# Reading an antibody interface on a heme-binding protein

The starting design is an antibody Fv modelled against a heme-binding protein from Acidimicrobiia. Its heavy chain lies mainly along the target's C-terminal helix, while its light chain covers a neighbouring aromatic patch.

Target sequence: MNTMNVETLTLEGAKLAADAALSTAEDEGLAVCVAVVNATGNVVLVHRMDNVVEIAFENAIAKALAALTFKRDTGALSDYFQTDKSLGPPMTARHHILAVEGGEPLTTSGGTIVGALGISGAKHAEDVVCSQAAAAAFTAAT

Starting design: VH: QVQLVQSGAEVKKPGASVKVSCKAFGYTFKSHIMHWVRQAPGQGLEWVGWILPKLGVARYAQKFQGRVTMTRDTSISTAYMELSRLRSDDTAVYYCARENLLRLFVFDSWGQGTMVTVSS VL: DIQMTQSPSSVSASVGDRVTIACQASQYNFGSANWYQQRPGKAPQLLIYAASSLQSGVPSRFSGSGSGTDFTLTINSLQPEDFATYYCQQGDLRTATFGGGTKLEIK

This is the structural model for those sequences.
């Protein structure tokens, strides 16, 4: 076979994931930025809450791309880069990725990665509360 | 101090259902994914699934799809696992385990276990 | 799905010995392994996360190493309370897999 199909999330799927993250942020009293990328690494949407710290926009996208590229939540990826330090700096310099908590692949219930999400703007654990909710909601709806 | 306290042992007949509870203390219950892991007598650990209490959404191992339901009541910080159409090979100790918030799939606190015996 | 192959299935050793337990993931996924200790009749307890990080309260005689697909747990200067079964574990794509376990018996 000389070609293959790629399953990827839609705008509707991206909105579902982002809404779960934003609703969670509101419930927790947080200001965050949510970025969703599709399976090919293209940004589908970004939701920037009012008063979020300005760097959160770029960081959310970079976390989403890291999660997509390495097929891992970015907390686990951060741990991995610490055990193999030859990878972290070269990968971040070349690929505009950020291996910091708050990024997670978006998967179907069958386990296929169809995109990724990144959250930035709060403390690391607070970013994860939002990204965890988004990823869980997305998978449950597929 | 984080603590997970599970319901008592159950004896069931084949075809019945069982519902095991896990009450959480000492942390923000709704923010941590809760996992369920079982261990048949003399055997290793087997992952059953997880629930995110904040949203009530769950994912199950393929083996248990259609027979397991995970729920929670956030007002009493309690997670539940219900297994239906029980068979003798469902005899096991069922553990709840809390996922670390920063490290996915790191189970940093465990309940004491609930023995479920399925026999004729 | 990731399979975790753990060896040996059992080992007998004396107090003061050094014991090494191996765990192999079936495929490379940029992941690490976690290790749990289960004493007889007790629930498992986390020892090591992220391949080499000690959980709070775990004695320094326990150490973990490895990356990629090959991971090890080492117990230096074995103590009587280390009599237990040890499990490796990895999560992937929102699922979890345990190794088959290693029963450590102290002579």
């Amino acid at each position: 076979m000389n070609t293959m199909n790629v399953e990827t999330l839609t705008l509707e799927g991206a909105k579902l994931a982002a809404d779960a993250a934003l609703s969670t942020a509101e419930d927790e009293g947080l200001a965050v930025c949510v970025a969703v990328v599709n399976a090919t690494g293209n940004v589908v949407l970004v939701h920037r809450m009012d008063n979020v710290v300005e760097i959160a926009f770029e960081n959310a996208i970079a976390k989403a791309l890291a999660a997509l590229t390495f097929k891992r939540d970015t907390g686990a990826l951060s741990d991995y880069f610490q055990t193999d330090k030859s990878l972290g700096p070269p990968m971040t310099a070349r690929h505009h990725i950020l291996a910091v908590e708050g990024g997670e692949p978006l998967t179907t219930s069958g386990g296929t990665i169809v995109g990724a999400l990144g959250i930035s703007g709060a403390k690391h654990a607070e970013d994860v509360v939002c990204s965890q909710a988004a990823a869980a909601a997305f998978t449950a709806a597929t | 101090q984080v603590q997970l306290v599970q319901s008592g042992a159950e004896v069931k007949k084949p075809g019945a259902s069982v519902k095991v509870s896990c009450k959480a203390f000492g942390y923000t219950f709704k923010s941590h994914i809760m996992h369920w892991v079982r261990q048949a007598p003399g055997q290793g650990l087997e992952w059953v699934g997880w629930i995110l209490p904040k949203l009530g959404v769950a994912r199950y191992a393929q083996k248990f799809q259609g027979r397991v339901t995970m729920t929670r009541d956030t007002s009493i910080s309690t997670a539940y696992m219900e297994l239906s159409r029980l068979r003798s090979d469902d005899t096991a100790v069922y553990y709840c385990a809390r996922e670390n918030l920063l490290r996915l799939f790191v189970f940093d606190s465990w309940g004491q276990g609930t023995m479920v015996t399925v026999s004729s | 799905d990731i399979q975790m192959t753990q060896s040996p299935s059992s080992v007998s050793a004396s107090v003061g010995d050094r014991v090494t337990i191996a765990c192999q993931a079936s495929q490379y996924n940029f992941g690490s392994a976690n290790w749990y200790q289960q004493r007889p009749g007790k629930a498992p307890q986390l020892l090591i996360y992220a391949a080499s990080s000690l959980q709070s309260g775990v004695p320094s005689r326990f150490s973990g190493s490895g990356s990629g697909t090959d991971f090890t747990l080492t117990i230096n200067s074995l103590q009587p309370e280390d009599f237990a079964t040890y499990y490796c574990q990895q999560g992937d794509l929102r699922t979890a897999t345990f190794g088959g376990g290693t029963k450590l018996e102290i002579k």

Structures and outcomes alike are computed, not measured: each effect comes from comparing predicted interfaces. Numbering is sequential along each chain, not by an antibody scheme. Antibody residues are marked heavy or light, and all others belong to the target.

CDR-H2 rests on the helix around Ala133, Ala136 and Ala140, and reaches across to Glu28. CDR-H3 meets the same helix near His124 and also touches the acidic Asp73, Asp79 and Glu101. CDR-L1 sits against Phe70 and Tyr80, and CDR-L3 contacts Arg72, Glu104 and Ile113. Each step modifies the baseline, meaning the best design so far.

## 1. Heavy Lys54 to Arg

Heavy Lys54, in CDR-H2, lies against Thr24 and forms a salt bridge with Glu28. With arginine, the design ranks far worse, so lysine stays. The variant cannot be placed reliably on the target, leaving no contacts to explain why a substitution that conserves charge costs so much here.

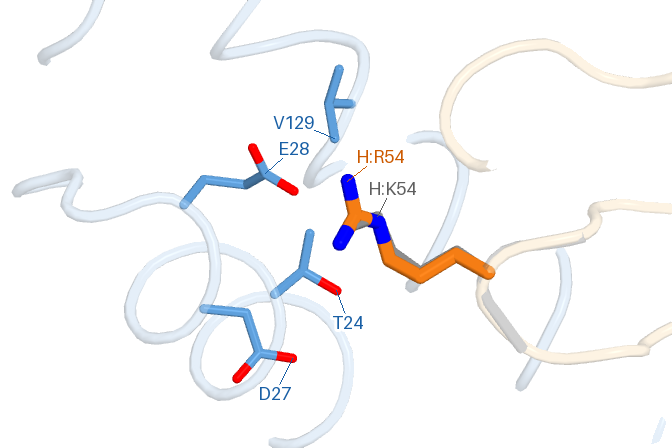
Heavy Lys54 to Arg, overlaid on the earlier pose, with the old side chain gray, the new one orange and target residues including Thr24 and Glu28 blue. In every panel, a dashed line is a polar contact in that particular model; the text counts only contacts that most of the models share.

## 2. Heavy Leu104 to Arg

In CDR-H3, heavy Leu104 touches Asp73. Arginine improves predicted binding and enters the baseline.

It keeps that contact and pairs with the target's Glu104, which loses its salt bridge to light Arg94. A long cationic side chain probably suits these acidic surroundings better than a hydrocarbon does.

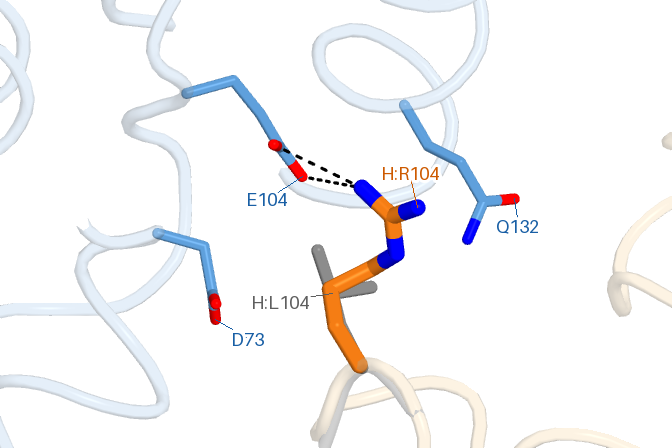
Heavy Leu104 to Arg beside target Asp73, Glu104 and Gln132.

## 3. Light Ser32 to Leu

Light Ser32, in CDR-L1, has no consistent partner on the target. The leucine variant ranks better and is carried forward.

Leucine reaches Asp79, Tyr80 and Thr83, and the framework residues light Ser67 and light Gly68 now engage Tyr80 too. Filling space against this helix seems to outweigh the loss of heavy Arg103's salt bridge to Glu101.

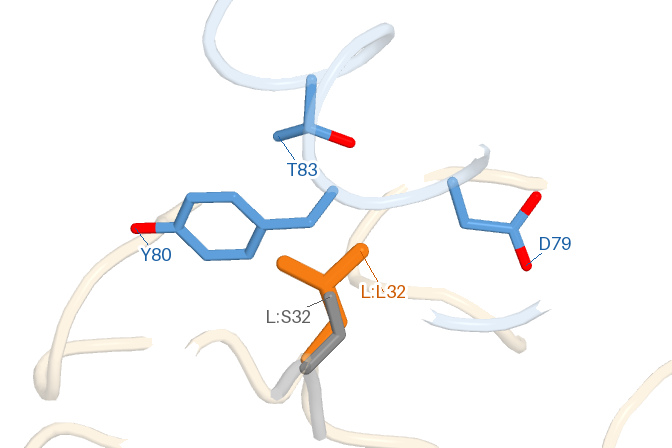
Light Ser32 to Leu beside target Asp79, Tyr80 and Thr83.

## 4. Light Leu32 to Phe

Light Leu32, now nestled against Asp79, Tyr80 and Thr83, becomes aromatic. Predicted binding is reduced, and leucine is retained.

The ring touches the same residues and heavy Arg103 regains Glu101, but the framework contacts with Tyr80 disappear. The bulkier side chain may keep the light chain from settling as closely.

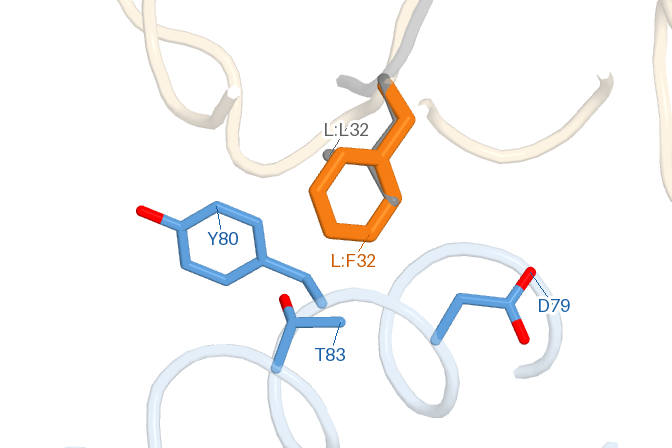
Light Leu32 to Phe with target Asp79, Tyr80 and Thr83.

## 5. Light Phe30 to Val and light Ala50 to Arg

Light Phe30, in CDR-L1, contacts Phe70, Arg72, Tyr80 and Leu87, while light Ala50, in CDR-L2, touches Asp79. Together the substitutions rank far worse, and neither is kept.

Arginine gains a salt bridge to Asp79, but valine loses Phe70 and Leu87, and light Tyr28 lets go of Tyr80. Lost hydrophobic packing or crowding near Asp79 could be responsible; this step cannot separate them.

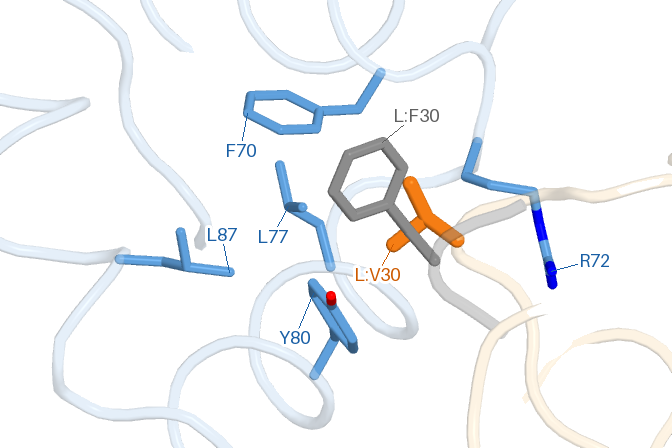
Light Phe30 to Val among target Phe70, Arg72, Tyr80 and Leu87.

## 6. Heavy Val57 to Ala

Heavy Val57, in CDR-H2, spans Ala136 and Ala140, a helical turn apart. Trimming it to alanine reduces predicted binding, so valine remains.

Alanine reaches only Ala136. With such small side chains on the target, the antibody probably has to supply the bulk that closes the gap.

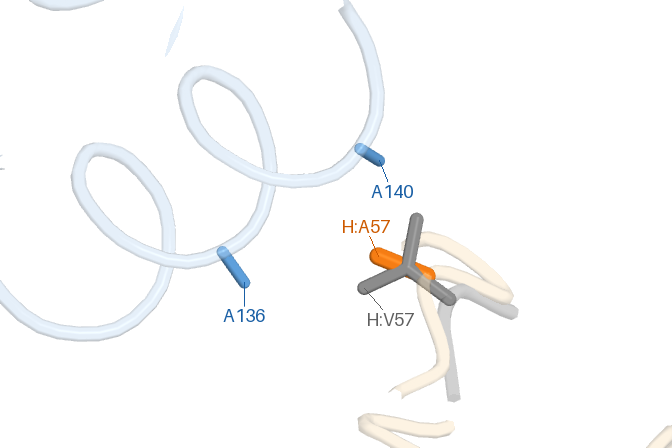
Heavy Val57 to Ala opposite target Ala136 and Ala140.

## 7. Light Phe30 to Tyr and light Leu93 to Asn

Light Phe30 occupies the patch around Phe70 and Tyr80, and light Leu93, in CDR-L3, touches Arg72, Pro105 and Ile113. Predicted binding is essentially unchanged, and the baseline stands.

Tyrosine holds Phe70 and Tyr80 and makes a backbone hydrogen bond with Arg72. Asparagine keeps Pro105, loses Arg72 and Ile113, and hydrogen-bonds to the backbone of Lys71. Polar gains may roughly offset lost packing.

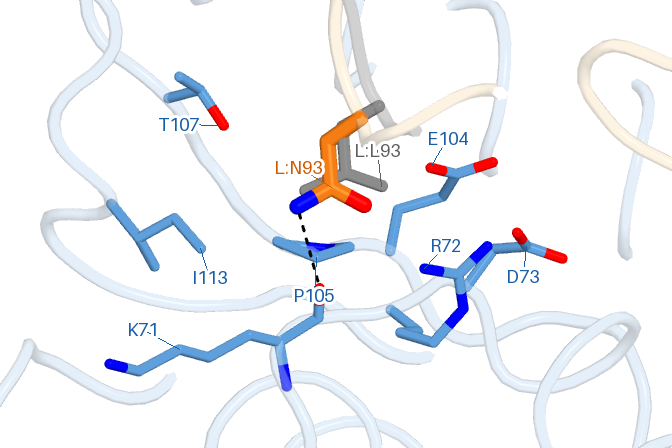
Light Leu93 to Asn near target Lys71, Arg72, Pro105 and Ile113.

## 8. Heavy Leu102 to Tyr

Heavy Leu102, in CDR-H3, leans on His124 and Ala125. The tyrosine variant ranks worse and is set aside.

It preserves both contacts and adds Glu101, so the contacts alone do not explain the result. A larger ring with a hydroxyl may be costly to accommodate here.

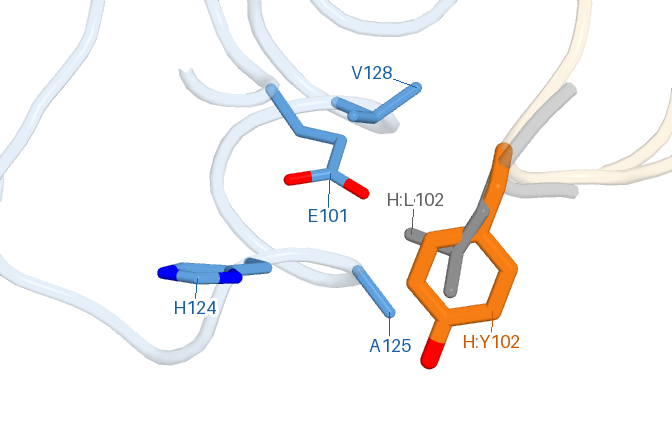
Heavy Leu102 to Tyr beside target Glu101, His124 and Ala125.

## 9. Heavy Val57 to Met

Heavy Val57, over Ala136 and Ala140, now gets a longer side chain. Predicted binding is reduced, and valine again stays.

Methionine touches both alanines as well as Ala137, so reach is evidently not enough. Taken with step 6, this suggests that a compact, branched residue fits best, perhaps because a flexible one costs more to order.

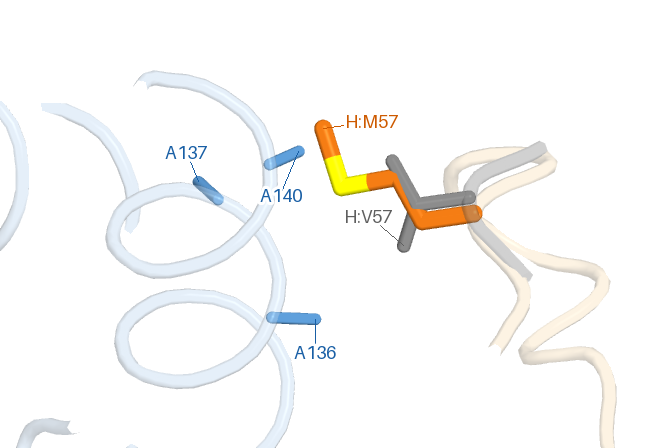
Heavy Val57 to Met opposite target Ala136, Ala137 and Ala140.

## 10. Heavy Ser31 to Asn

In CDR-H1, heavy Ser31 only grazes Val129 and Gln132. Asparagine ranks better and joins the baseline.

It settles against Val129 with no contact changes elsewhere. The gain probably comes from a slightly longer side chain meeting the helix, as no new hydrogen bond to the target appears.

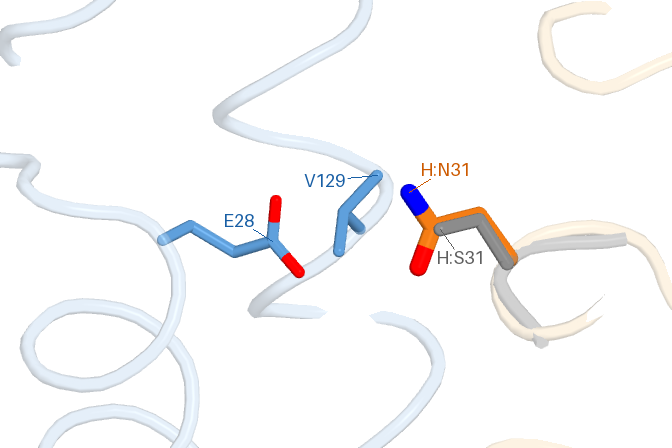
Heavy Ser31 to Asn near target Glu28 and Val129.

## 11. Heavy Lys54 to Arg and light Arg94 to Leu

Heavy Lys54 still touches Thr24 and pairs with Glu28. Light Arg94, in CDR-L3, rests on Gly111, having lost its salt bridge in step 2. The pair improves predicted binding, and both substitutions are kept.

Heavy Arg54 bridges to Asp27 and Glu28, and heavy Lys30 also picks up Asp27. Light Leu94 merely skims the surface near Thr107 and Gly111. A richer charge network may help, as may removing an unpaired charge. The same heavy substitution ranked far worse alone in step 1, so its effect appears to depend on context, whether the light substitution or the intervening changes.

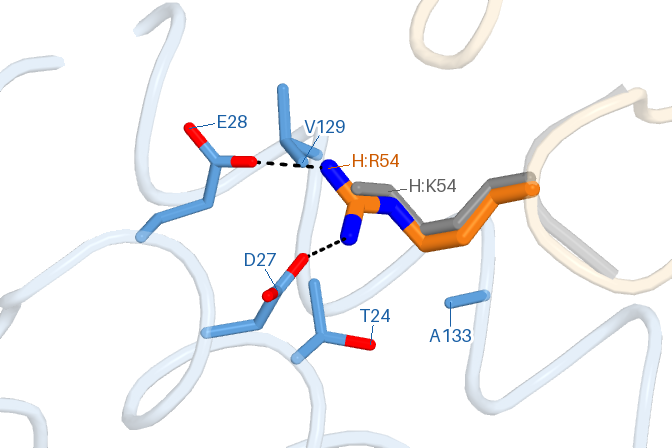
Heavy Lys54 to Arg with target Thr24, Asp27 and Glu28.

## 12. Light Phe30 to Tyr

Light Phe30, which now contacts Phe70, Leu77 and Tyr80, takes tyrosine without an accompanying substitution. The variant ranks about level, so phenylalanine stays.

Tyrosine loses Leu77 but holds Phe70 and Tyr80, which may be the partners that matter most.

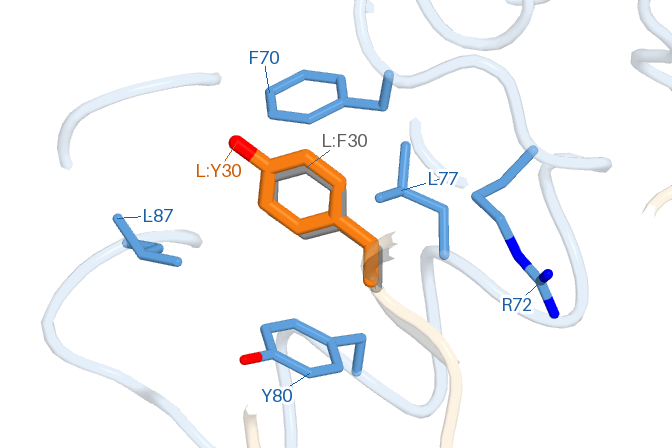
Light Phe30 to Tyr among target Phe70, Leu77 and Tyr80.

## 13. Heavy Arg59 to Asn

Heavy Arg59, in CDR-H2, lies along Ser109 and hydrogen-bonds to its backbone. Shortening it leaves predicted binding about the same, and the baseline holds.

Asparagine makes no lasting contact, while light Asp92 gains a salt bridge to Arg72 and light Leu94 meets Thr139. Either the Ser109 interaction contributes little or these gains compensate.

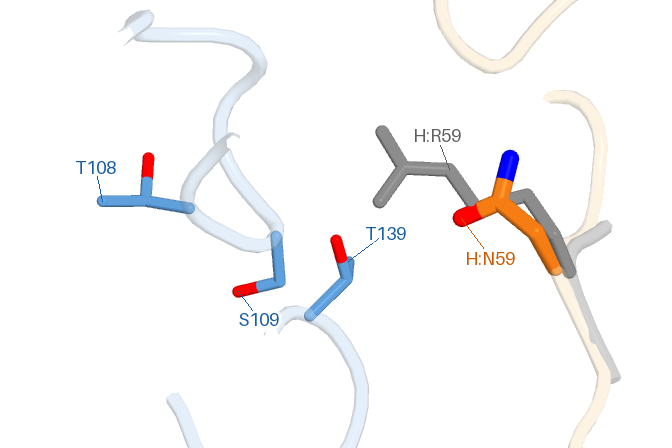
Heavy Arg59 to Asn near target Thr108, Ser109 and Thr139.

## 14. Light Phe30 to Ile

The ring of light Phe30, against Phe70, Leu77 and Tyr80, gives way to a branched aliphatic group. The ranking hardly moves, and isoleucine is not adopted.

It contacts Phe70, Arg72 and Tyr80, although light Leu32 and the framework lose their hold on Tyr80. An aromatic ring appears dispensable at this position.

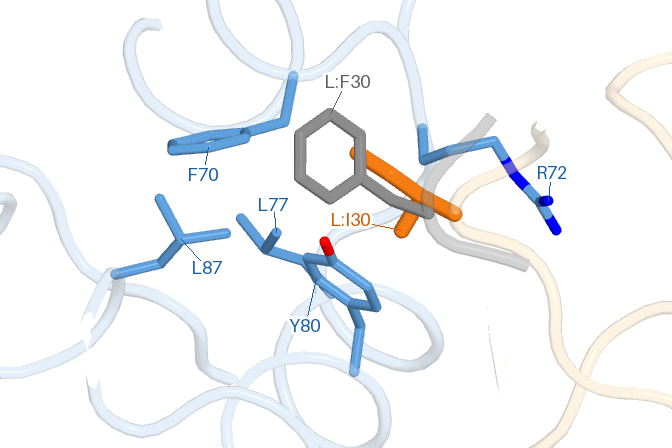
Light Phe30 to Ile among target Phe70, Arg72, Leu77 and Tyr80.

## 15. Heavy Ile33 to Phe and light Gly31 to Ala

Heavy Ile33, in CDR-H1, rests on Gln132, and light Gly31, in CDR-L1, just brushes Arg72 and Tyr80. Enlarging both makes no clear difference to predicted binding, so neither is carried forward.

Each keeps its predecessor's partners. Heavy Arg104 trades its Glu104 salt bridge for contact with Gln132, and light Phe30 gains Leu87. The added bulk seems to redistribute contacts without net benefit.

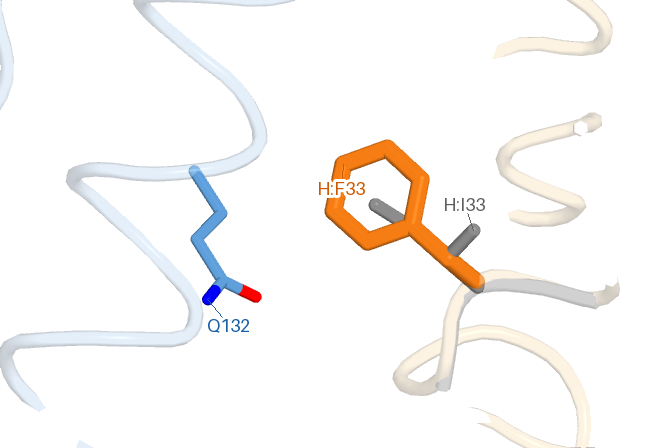
Heavy Ile33 to Phe beside target Gln132.

## 16. Light Phe30 to Leu

Light Phe30 again starts against Phe70, Leu77 and Tyr80. Leucine ranks alongside the baseline, which keeps phenylalanine.

The new side chain touches Phe70, Arg72 and Tyr80, while light Ser67 slips off Tyr80. As with tyrosine and isoleucine, spanning the target's aromatic pair is probably sufficient.

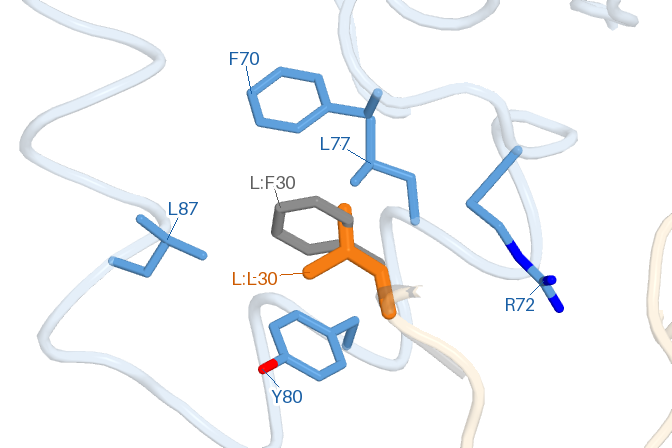
Light Phe30 to Leu among target Phe70, Arg72, Leu77 and Tyr80.

## The final design and what this target wants

The best design is the baseline from step 11, which ranks far better than the start and has a confidently predicted interface. It carries heavy Ser31 to Asn, heavy Lys54 to Arg, heavy Leu104 to Arg, light Ser32 to Leu and light Arg94 to Leu.

Final design: VH: QVQLVQSGAEVKKPGASVKVSCKAFGYTFKNHIMHWVRQAPGQGLEWVGWILPRLGVARYAQKFQGRVTMTRDTSISTAYMELSRLRSDDTAVYYCARENLLRRFVFDSWGQGTMVTVSS VL: DIQMTQSPSSVSASVGDRVTIACQASQYNFGLANWYQQRPGKAPQLLIYAASSLQSGVPSRFSGSGSGTDFTLTINSLQPEDFATYYCQQGDLLTATFGGGTKLEIK

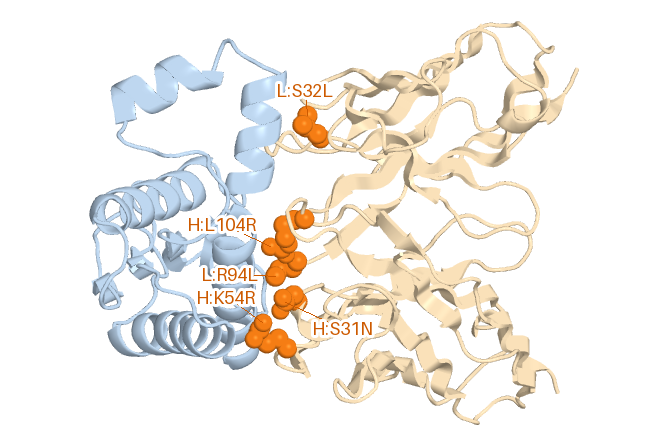
The whole final complex, with the target pale blue, the antibody pale orange and side chains that differ from the start as orange spheres.

The predictions favor positive charge facing the target's acidic patches: heavy Arg103 at Asp79, heavy Arg104 at Glu104, and heavy Lys30 and heavy Arg54 at Asp27 and Glu28. Heavy Arg54 is supported only in the later background that includes light Leu94.

Along the C-terminal helix, they favor moderate size: asparagine at heavy 31, valine at heavy 57 and leucine at heavy 102. Around Tyr80, they favor leucine at light 32 and a largely hydrophobic residue at light 30 that also reaches Phe70, where phenylalanine, tyrosine, isoleucine and leucine serve about equally.

They argue against alanine or methionine at heavy 57, phenylalanine at light 32, tyrosine at heavy 102, and light Val30 combined with light Arg50. In these models, extra bulk helps where a small residue falls short of the target, but offers no gain where a hydrophobic side chain already fits.